User: The target is the relaxosome protein TraY from Escherichia coli: MKRFGTRSATGKMVKLKLPVDVESLLIEASNRSGRSRSFEAVIRLKDHLHRYPKFNRAGNIYGKSLVKYLTMRLDDETNQLLIAAKNRSGWCKTDEAADRVIDHLIKFPDFYNSEIFREADKEEDITFNTL

The starting minibinder is: QVSYEEYGELNRSAIRQLREAFEENGLSEEEPYYYYDNKLSSLDPAGMRRFLPRFLEAVEEYARRQ

Structure prediction before any mutation:
């Protein structure tokens, strides 16, 4: 049987639960960067996992704001790093990702990480292996 | 070195050109567009200018195969 939806599973979907104040920071960050909100979260999460593989979770420091949800699509590398991080921390995957995105938005309002971009700039990685 | 404001303008311009290329070629499939959007958005400004024409060409090739 052919699974028609499998072509849309080119990444692992992870839902973020963000306090409204944090969601506002993400929107502003995406407006300044020109990236979509979903990819702003993805690239910041990827950078955070590389910078802080052993992130000390102090818990949610924002008040009792209403929450907003955002879905990220993670490549295999980022998904595996997140799984490793959550297994070390003992938290669920969604909470690990959310806390890391929150921390990243606070620490790096304007994010321009050449390490990630250099990796994606390889000709082999950019040329048409997948369309 | 570009300012962050210029960086954001480059990203918005590249994404707009990709969307226009999909529209001009009658493509509405979300998955190929999402993949190219992510790839372009992860490049630095030099990489974006260098490889954007290649991504636009790939969209046209994909459309011809449909």
């Amino acid at each position: 049987m052919k699974r028609f939806g499998t072509r849309s599973a080119t990444g692992k979907m992870v839902k973020l639960k963000l306090p409204v104040d944090v969601e506002s920071l993400l929107i502003e960050a995406s407006n300044r960067s020109g990236r979509s909100r979903s990819f702003e979260a993805v690239i910041r999460l990827k950078d955070h996992l590389h910078r802080y593989p052993k992130f000390n979770r102090a818990g949610n420091i924002y008040g009792k704001s209403l929450v907003k949800y955002l879905t990220m699509r993670l490549d295999d590398e980022t998904n595996q790093l997140l799984i490793a991080a959550k297994n070390r921390s003992g938290w669920c995957k969604t909470d690990e990702a959310a806390d890391r995105v929150i921390d990243h938005l606070i620490k790096f309002p304007d994010f321009y990480n050449s390490e990630i971009f250099r990796e994606a700039d390889k000709e082999e990685d950019i040329t048409f292996n997948t369309l | 070195q570009v300012s962050y404001e210029e960086y954001g303008e480059l990203n918005r311009s590249a994404i707009r050109q990709l969307r226009e290329a999909f529209e001009e070629n009658g493509l509405s499939e979300e998955e190929p567009y999402y993949y190219y959007d992510n790839k372009l958005s992860s490049l630095d400004p030099a990489g974006m200018r260098r490889f954007l024409p290649r991504f636009l060409e790939a969209v046209e090739e994909y459309a011809r195969r449909q």

Expert: All structures and binding outcomes discussed here are predictions, not measurements.

User: What does Glu31 to Asp in the binder do?

Expert: It is expected to help, so this design becomes the parent for the next round. In its loop, Glu31 only grazes target Ala9, and the shorter Asp has no steady contact, so local contacts don't explain the gain. The binder shifts, and its Val2 and Tyr4 gain backbone hydrogen bonds to target Tyr112.

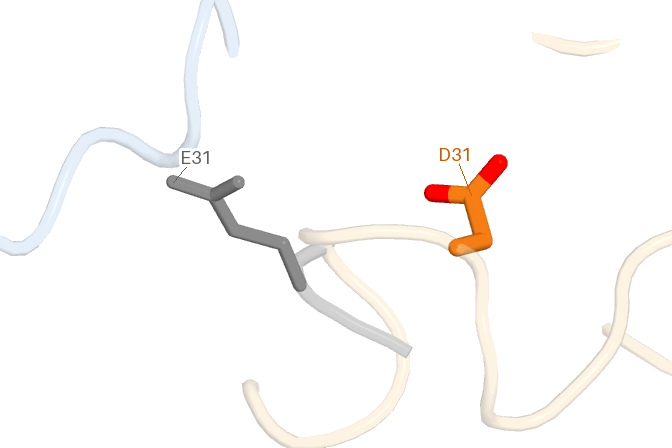
Glu31 to Asp, with the old binder laid onto the new pose, the old side chain gray and the new orange; target residues, blue in close-ups, are too distant to draw. In every panel, a dashed line is a polar contact in that particular model; a bond that most other predictions lack is treated as absent in the text.

User: And Tyr36 to His?

Expert: This is predicted to hurt, and the parent stays. Tyr36, in helix 2, rests against target Phe128. The smaller, more polar His may lose that aromatic packing, but the variant cannot be placed reliably on the target.

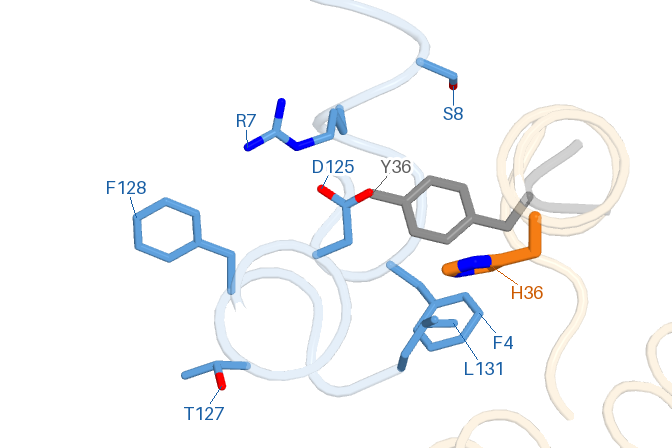
Tyr36 to His, with target residues including Phe4, Phe128 and Leu131.

User: What about Arg65 to Ile?

Expert: Little change is expected, so Arg stays. This helix 3 residue has no lasting target contact, and Ile only brushes target Asn129. The pose shifts, trading some contacts for others.

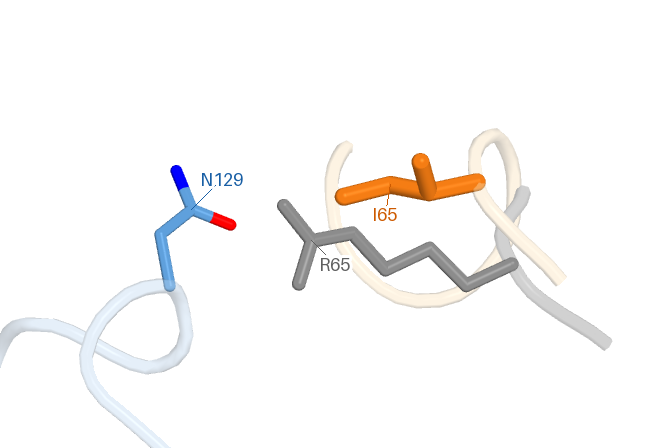
Arg65 to Ile, with target Asn129.

User: Suppose we combine Tyr34 to Glu, Tyr36 to His, Phe51 to Ala and Phe55 to Leu.

Expert: Together they are predicted to help, and all four carry forward. In helix 3, Phe51 lies against target Lys122, Glu123 and Ile126, and Phe55 against Ile126. Afterwards, Ala51 and Leu55 both meet target Phe128, and Leu55 also reaches target Phe4. Smaller side chains may let the helix settle against these rings. His36 loses the tyrosine's contact with Phe128, while loop position 34, previously free, skims target Arg7. No single substitution can take the credit.

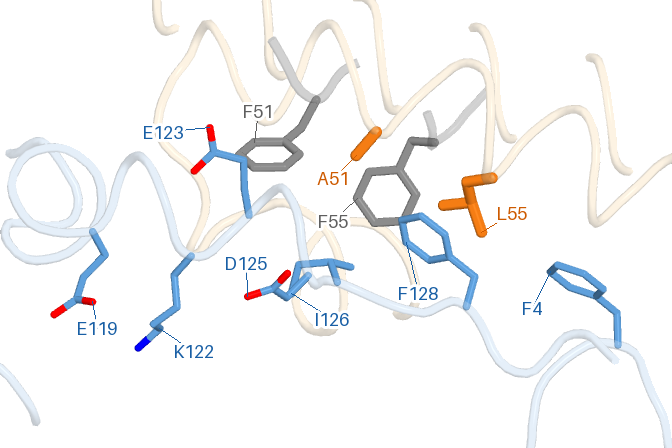
Phe51 to Ala and Phe55 to Leu, with target residues including Phe4, Ile126 and Phe128.

User: How do Asn11 to Met, Tyr35 to Lys, Ser41 to Gly and Leu55 to Phe fare?

Expert: They are expected to hurt badly and are dropped. In the parent, Asn11 and Tyr35 hydrogen-bond to the backbone of target Ser33 and Phe4, respectively. Ser41 touches target Phe39, and Leu55 meets target Phe4 and Phe128. Met cannot reproduce the amide's hydrogen bond, which may contribute, but the new pose is too uncertain to assign blame.

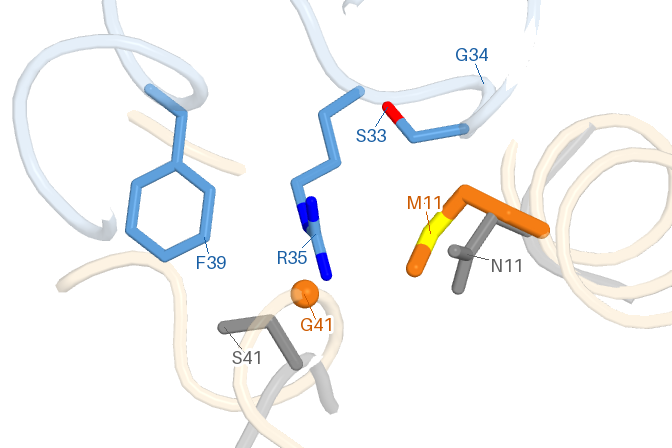
Asn11 to Met and Ser41 to Gly, with target Ser33, Gly34, Arg35 and Phe39.

User: What happens with Ala51 to Leu alone?

Expert: The prediction is that it hurts, so Ala remains. Ala51 sits against target Phe128, whereas Leu meets target Ile126 in a shifted pose. The earlier Phe51 also touches Ile126, suggesting that bulk here steers this position away from Phe128.

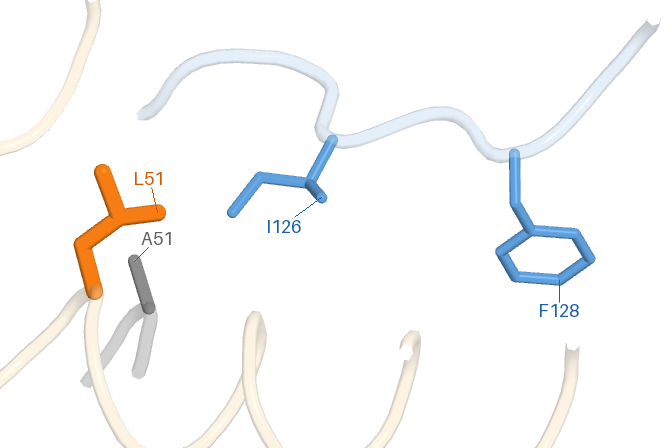
Ala51 to Leu, with target Ile126 and Phe128.

User: And Glu30 to Ile, Tyr33 to Thr and Leu55 to Ile?

Expert: Predicted binding is about the same, and the parent stands. Loop position 30 trades a salt bridge with target Arg3 for hydrophobic contact with target Phe128 and Leu131. Position 33 still touches target Ser36, while position 55 moves from target Phe4 and Phe128 to Ile126. The gains and losses may cancel.

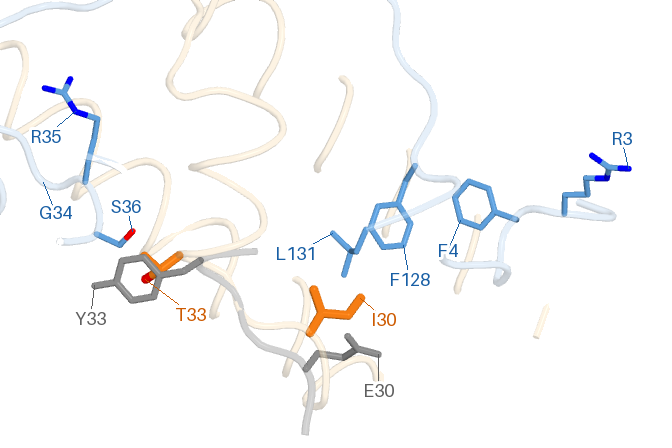
Glu30 to Ile and Tyr33 to Thr, with target residues including Arg3, Ser36, Phe128 and Leu131.

User: What about the reversal, Asp31 to Glu?

Expert: It is expected to hurt, so Asp is kept. Unlike Asp, Glu reaches target Gly5 and hydrogen-bonds to the backbone of target Thr6. However, the binder shifts, and its Leu55 and Ala58 leave target Phe4. Both comparisons at position 31 favor the shorter acid, perhaps through its effect on the overall pose.

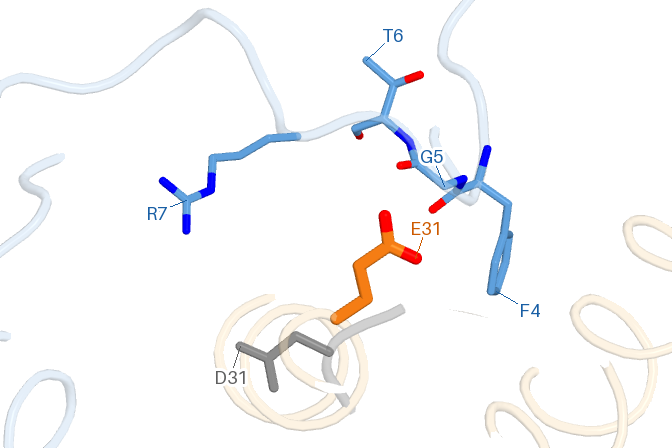
Asp31 to Glu, with target Phe4, Gly5, Thr6 and Arg7.

User: This round has Glu30 to Met, Asp37 to Met and Tyr62 to Val. What follows?

Expert: The set is predicted to hurt and is not kept. Tyr62, in helix 3, lies against target Arg3 and Phe4 and hydrogen-bonds to the Arg3 backbone; Val reaches only target Leu131. Met30 touches Phe4 but gives up the salt bridge to Arg3, and position 37 stays against target Phe39. Losing both polar links to Arg3 is a plausible cost.

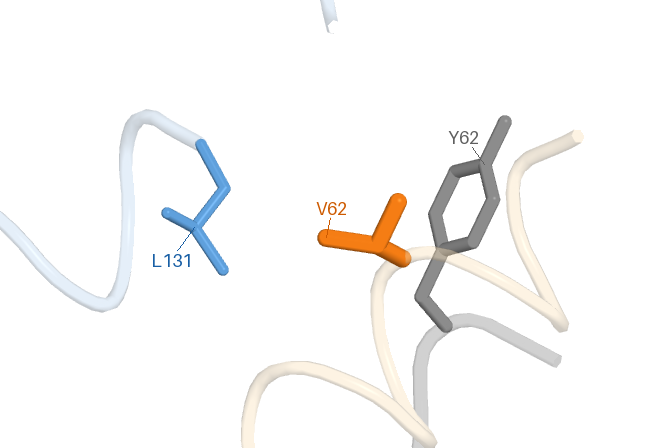
Tyr62 to Val, with target Leu131 and the old binder laid onto the new pose.

User: How about Ile15 to Ser, Tyr35 to Arg and Asp44 to Gly?

Expert: These are expected to help, and they join the parent. Their own contacts don't explain why. Position 15, in helix 1, grazes target Gly34 either way. In the loops, Arg35 loses the tyrosine's hold on target Phe4 and just brushes target Ser36, while Gly44 gives up most of the contact with target Phe117 and Ala120. The benefit may come from the shifted pose, where Asp31 forms a salt bridge with target Arg73, His36 meets target Phe4, and Asn38 hydrogen-bonds to target Ser36.

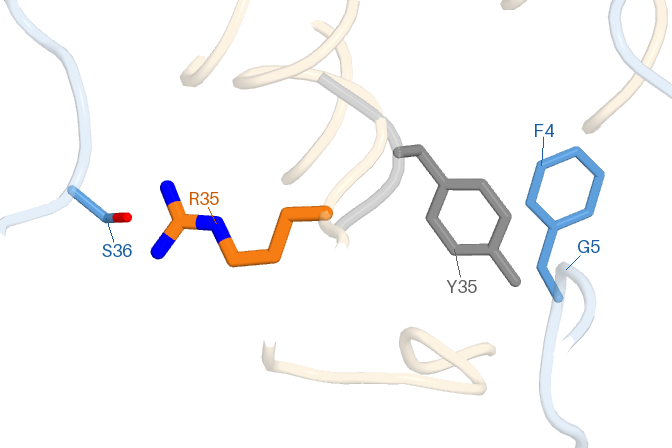
Tyr35 to Arg, with target Phe4, Gly5 and Ser36.

User: And Ser28 to Met?

Expert: It helps in the predictions and is carried forward. Position 28 lies in a strand whose backbone pairs with target Lys2 and Phe4. Met keeps that pairing and the contact with target Met1, and adds packing against target Arg3. Its long, flexible side chain probably suits the arginine's nonpolar stem.

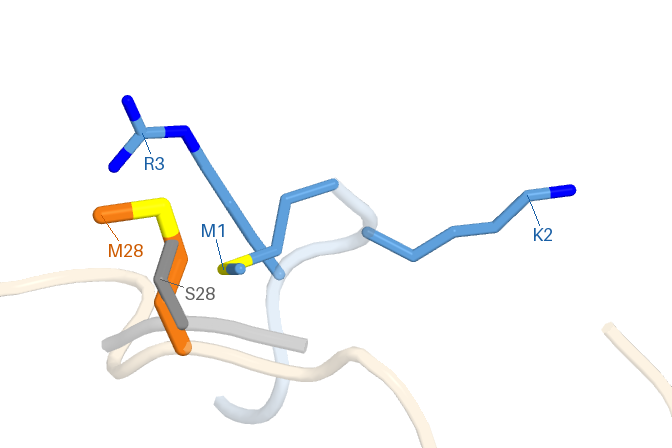
Ser28 to Met, with target Met1, Lys2 and Arg3.

User: What do Tyr7 to Phe, His36 to Gly and Asn38 to Glu do?

Expert: They are predicted to hurt severely, leaving the parent unchanged. In helix 1, Phe7 still touches target Tyr112 but, lacking the hydroxyl, loses hydrogen bonds to that residue's backbone and to target Arg35. Gly36 gives up target Phe4 and Phe128. Glu38 stays against target Phe39 but no longer bonds to target Ser36. Any of these losses could matter.

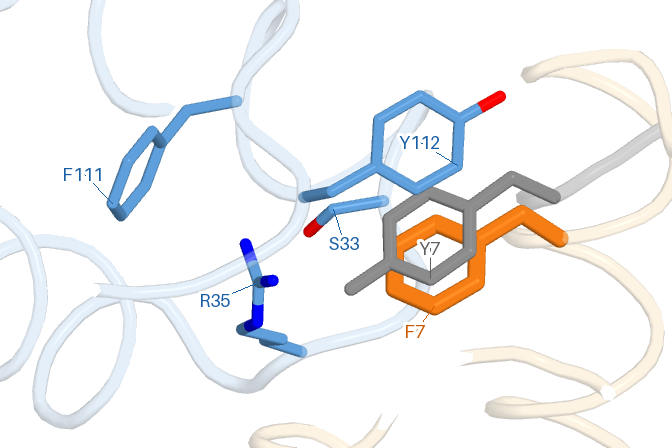
Tyr7 to Phe, with target Ser33, Arg35, Phe111 and Tyr112.

User: What about Met28 to Ser, Asn38 to Gly and Ser42 to Thr?

Expert: Expect these to hurt a great deal; none is kept. Ser28 retains only target Met1, and the strand pairing disappears. Serine supports that pairing in the previous parent, so it is unlikely to be the sole cause. Gly38 loses the hydrogen bonds to target Ser36, and Thr42 replaces a hydrogen bond to target Asn113 with packing against Asn113 and Ile116.

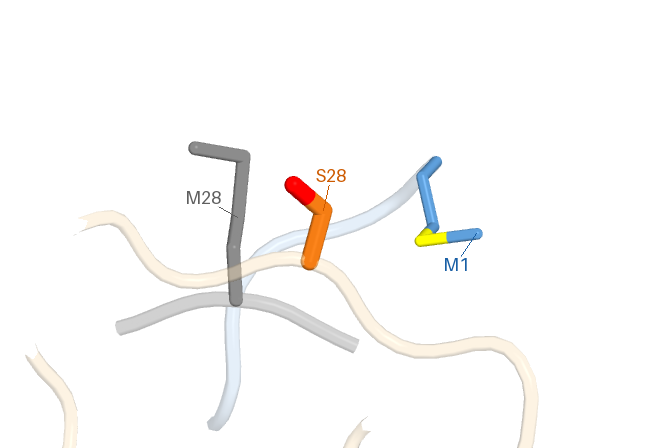
Met28 to Ser, with target Met1 and the old binder laid onto the new pose.

User: And His36 to Val, Ser42 to Thr and Val59 to Ile?

Expert: This combination is expected to hurt sharply, so the parent holds. Position 36 moves from target Phe4 and Phe128 to Thr130 and Leu131. Thr42 touches target Phe39 and Phe117 instead of bonding to Asn113, and Ile59, in helix 3, loses Phe4. The binder may be slipping off the target's aromatic pair, though no substitution is isolated.

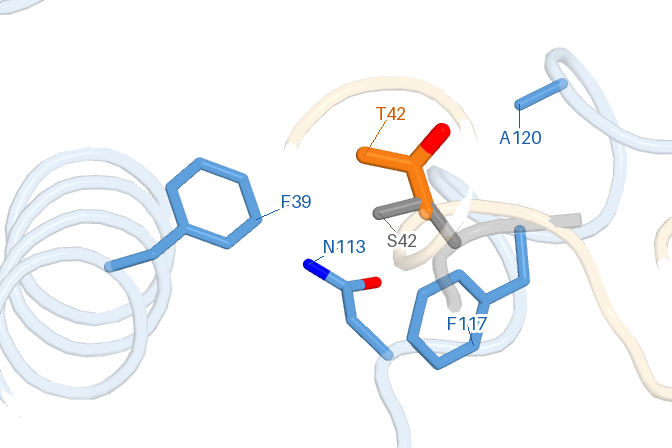
Ser42 to Thr, with target Phe39, Asn113, Phe117 and Ala120.

User: Which design ranks highest overall?

Expert: The parent formed by Ser28 to Met, which is predicted to bind far better than the start, with a confidently modelled interface: QVSYEEYGELNRSASRQLREAFEENGLMEEDPYERHDNKLSSLGPAGMRRALPRLLEAVEEYARRQ

It differs from the start by Ser15, Met28, Asp31, Glu34, Arg35, His36, Gly44, Ala51 and Leu55.

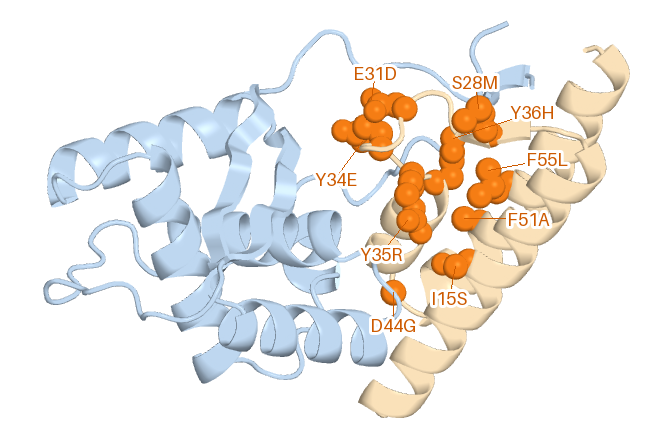
The final complex, with the target pale blue, the binder pale orange and side chains that differ from the start as orange spheres.

User: What does TraY want from a binder?

Expert: The predictions favor hydrogen-bonding side chains on helix 1: Tyr4 and Tyr7 against target Arg35 and Tyr112, and Asn11 and Arg12 along the backbone of target Asn31 to Ser33. In helix 2, they favor compact polar Asn38 and Ser42, bonding to target Ser36 and Asn113.

They also favor a strand paired with the target's N-terminus, carrying a long nonpolar Met28, followed by acidic Glu30 and Asp31 facing target Arg7 and Arg73. Target Phe4 and Phe128 are covered by rings and hydrophobic side chains from binder Phe22, His36, Leu55, Ala58, Val59 and Tyr62. His36 depends on its setting, since it is predicted to hurt when introduced alone.

Single substitutions argue against the longer Glu at position 31 and the bulkier Leu at 51. Combined substitutions argue, less certainly, against removing hydrogen-bonding groups at 7, 11, 38 and 62, losing the ring at 36, or placing Thr at 42.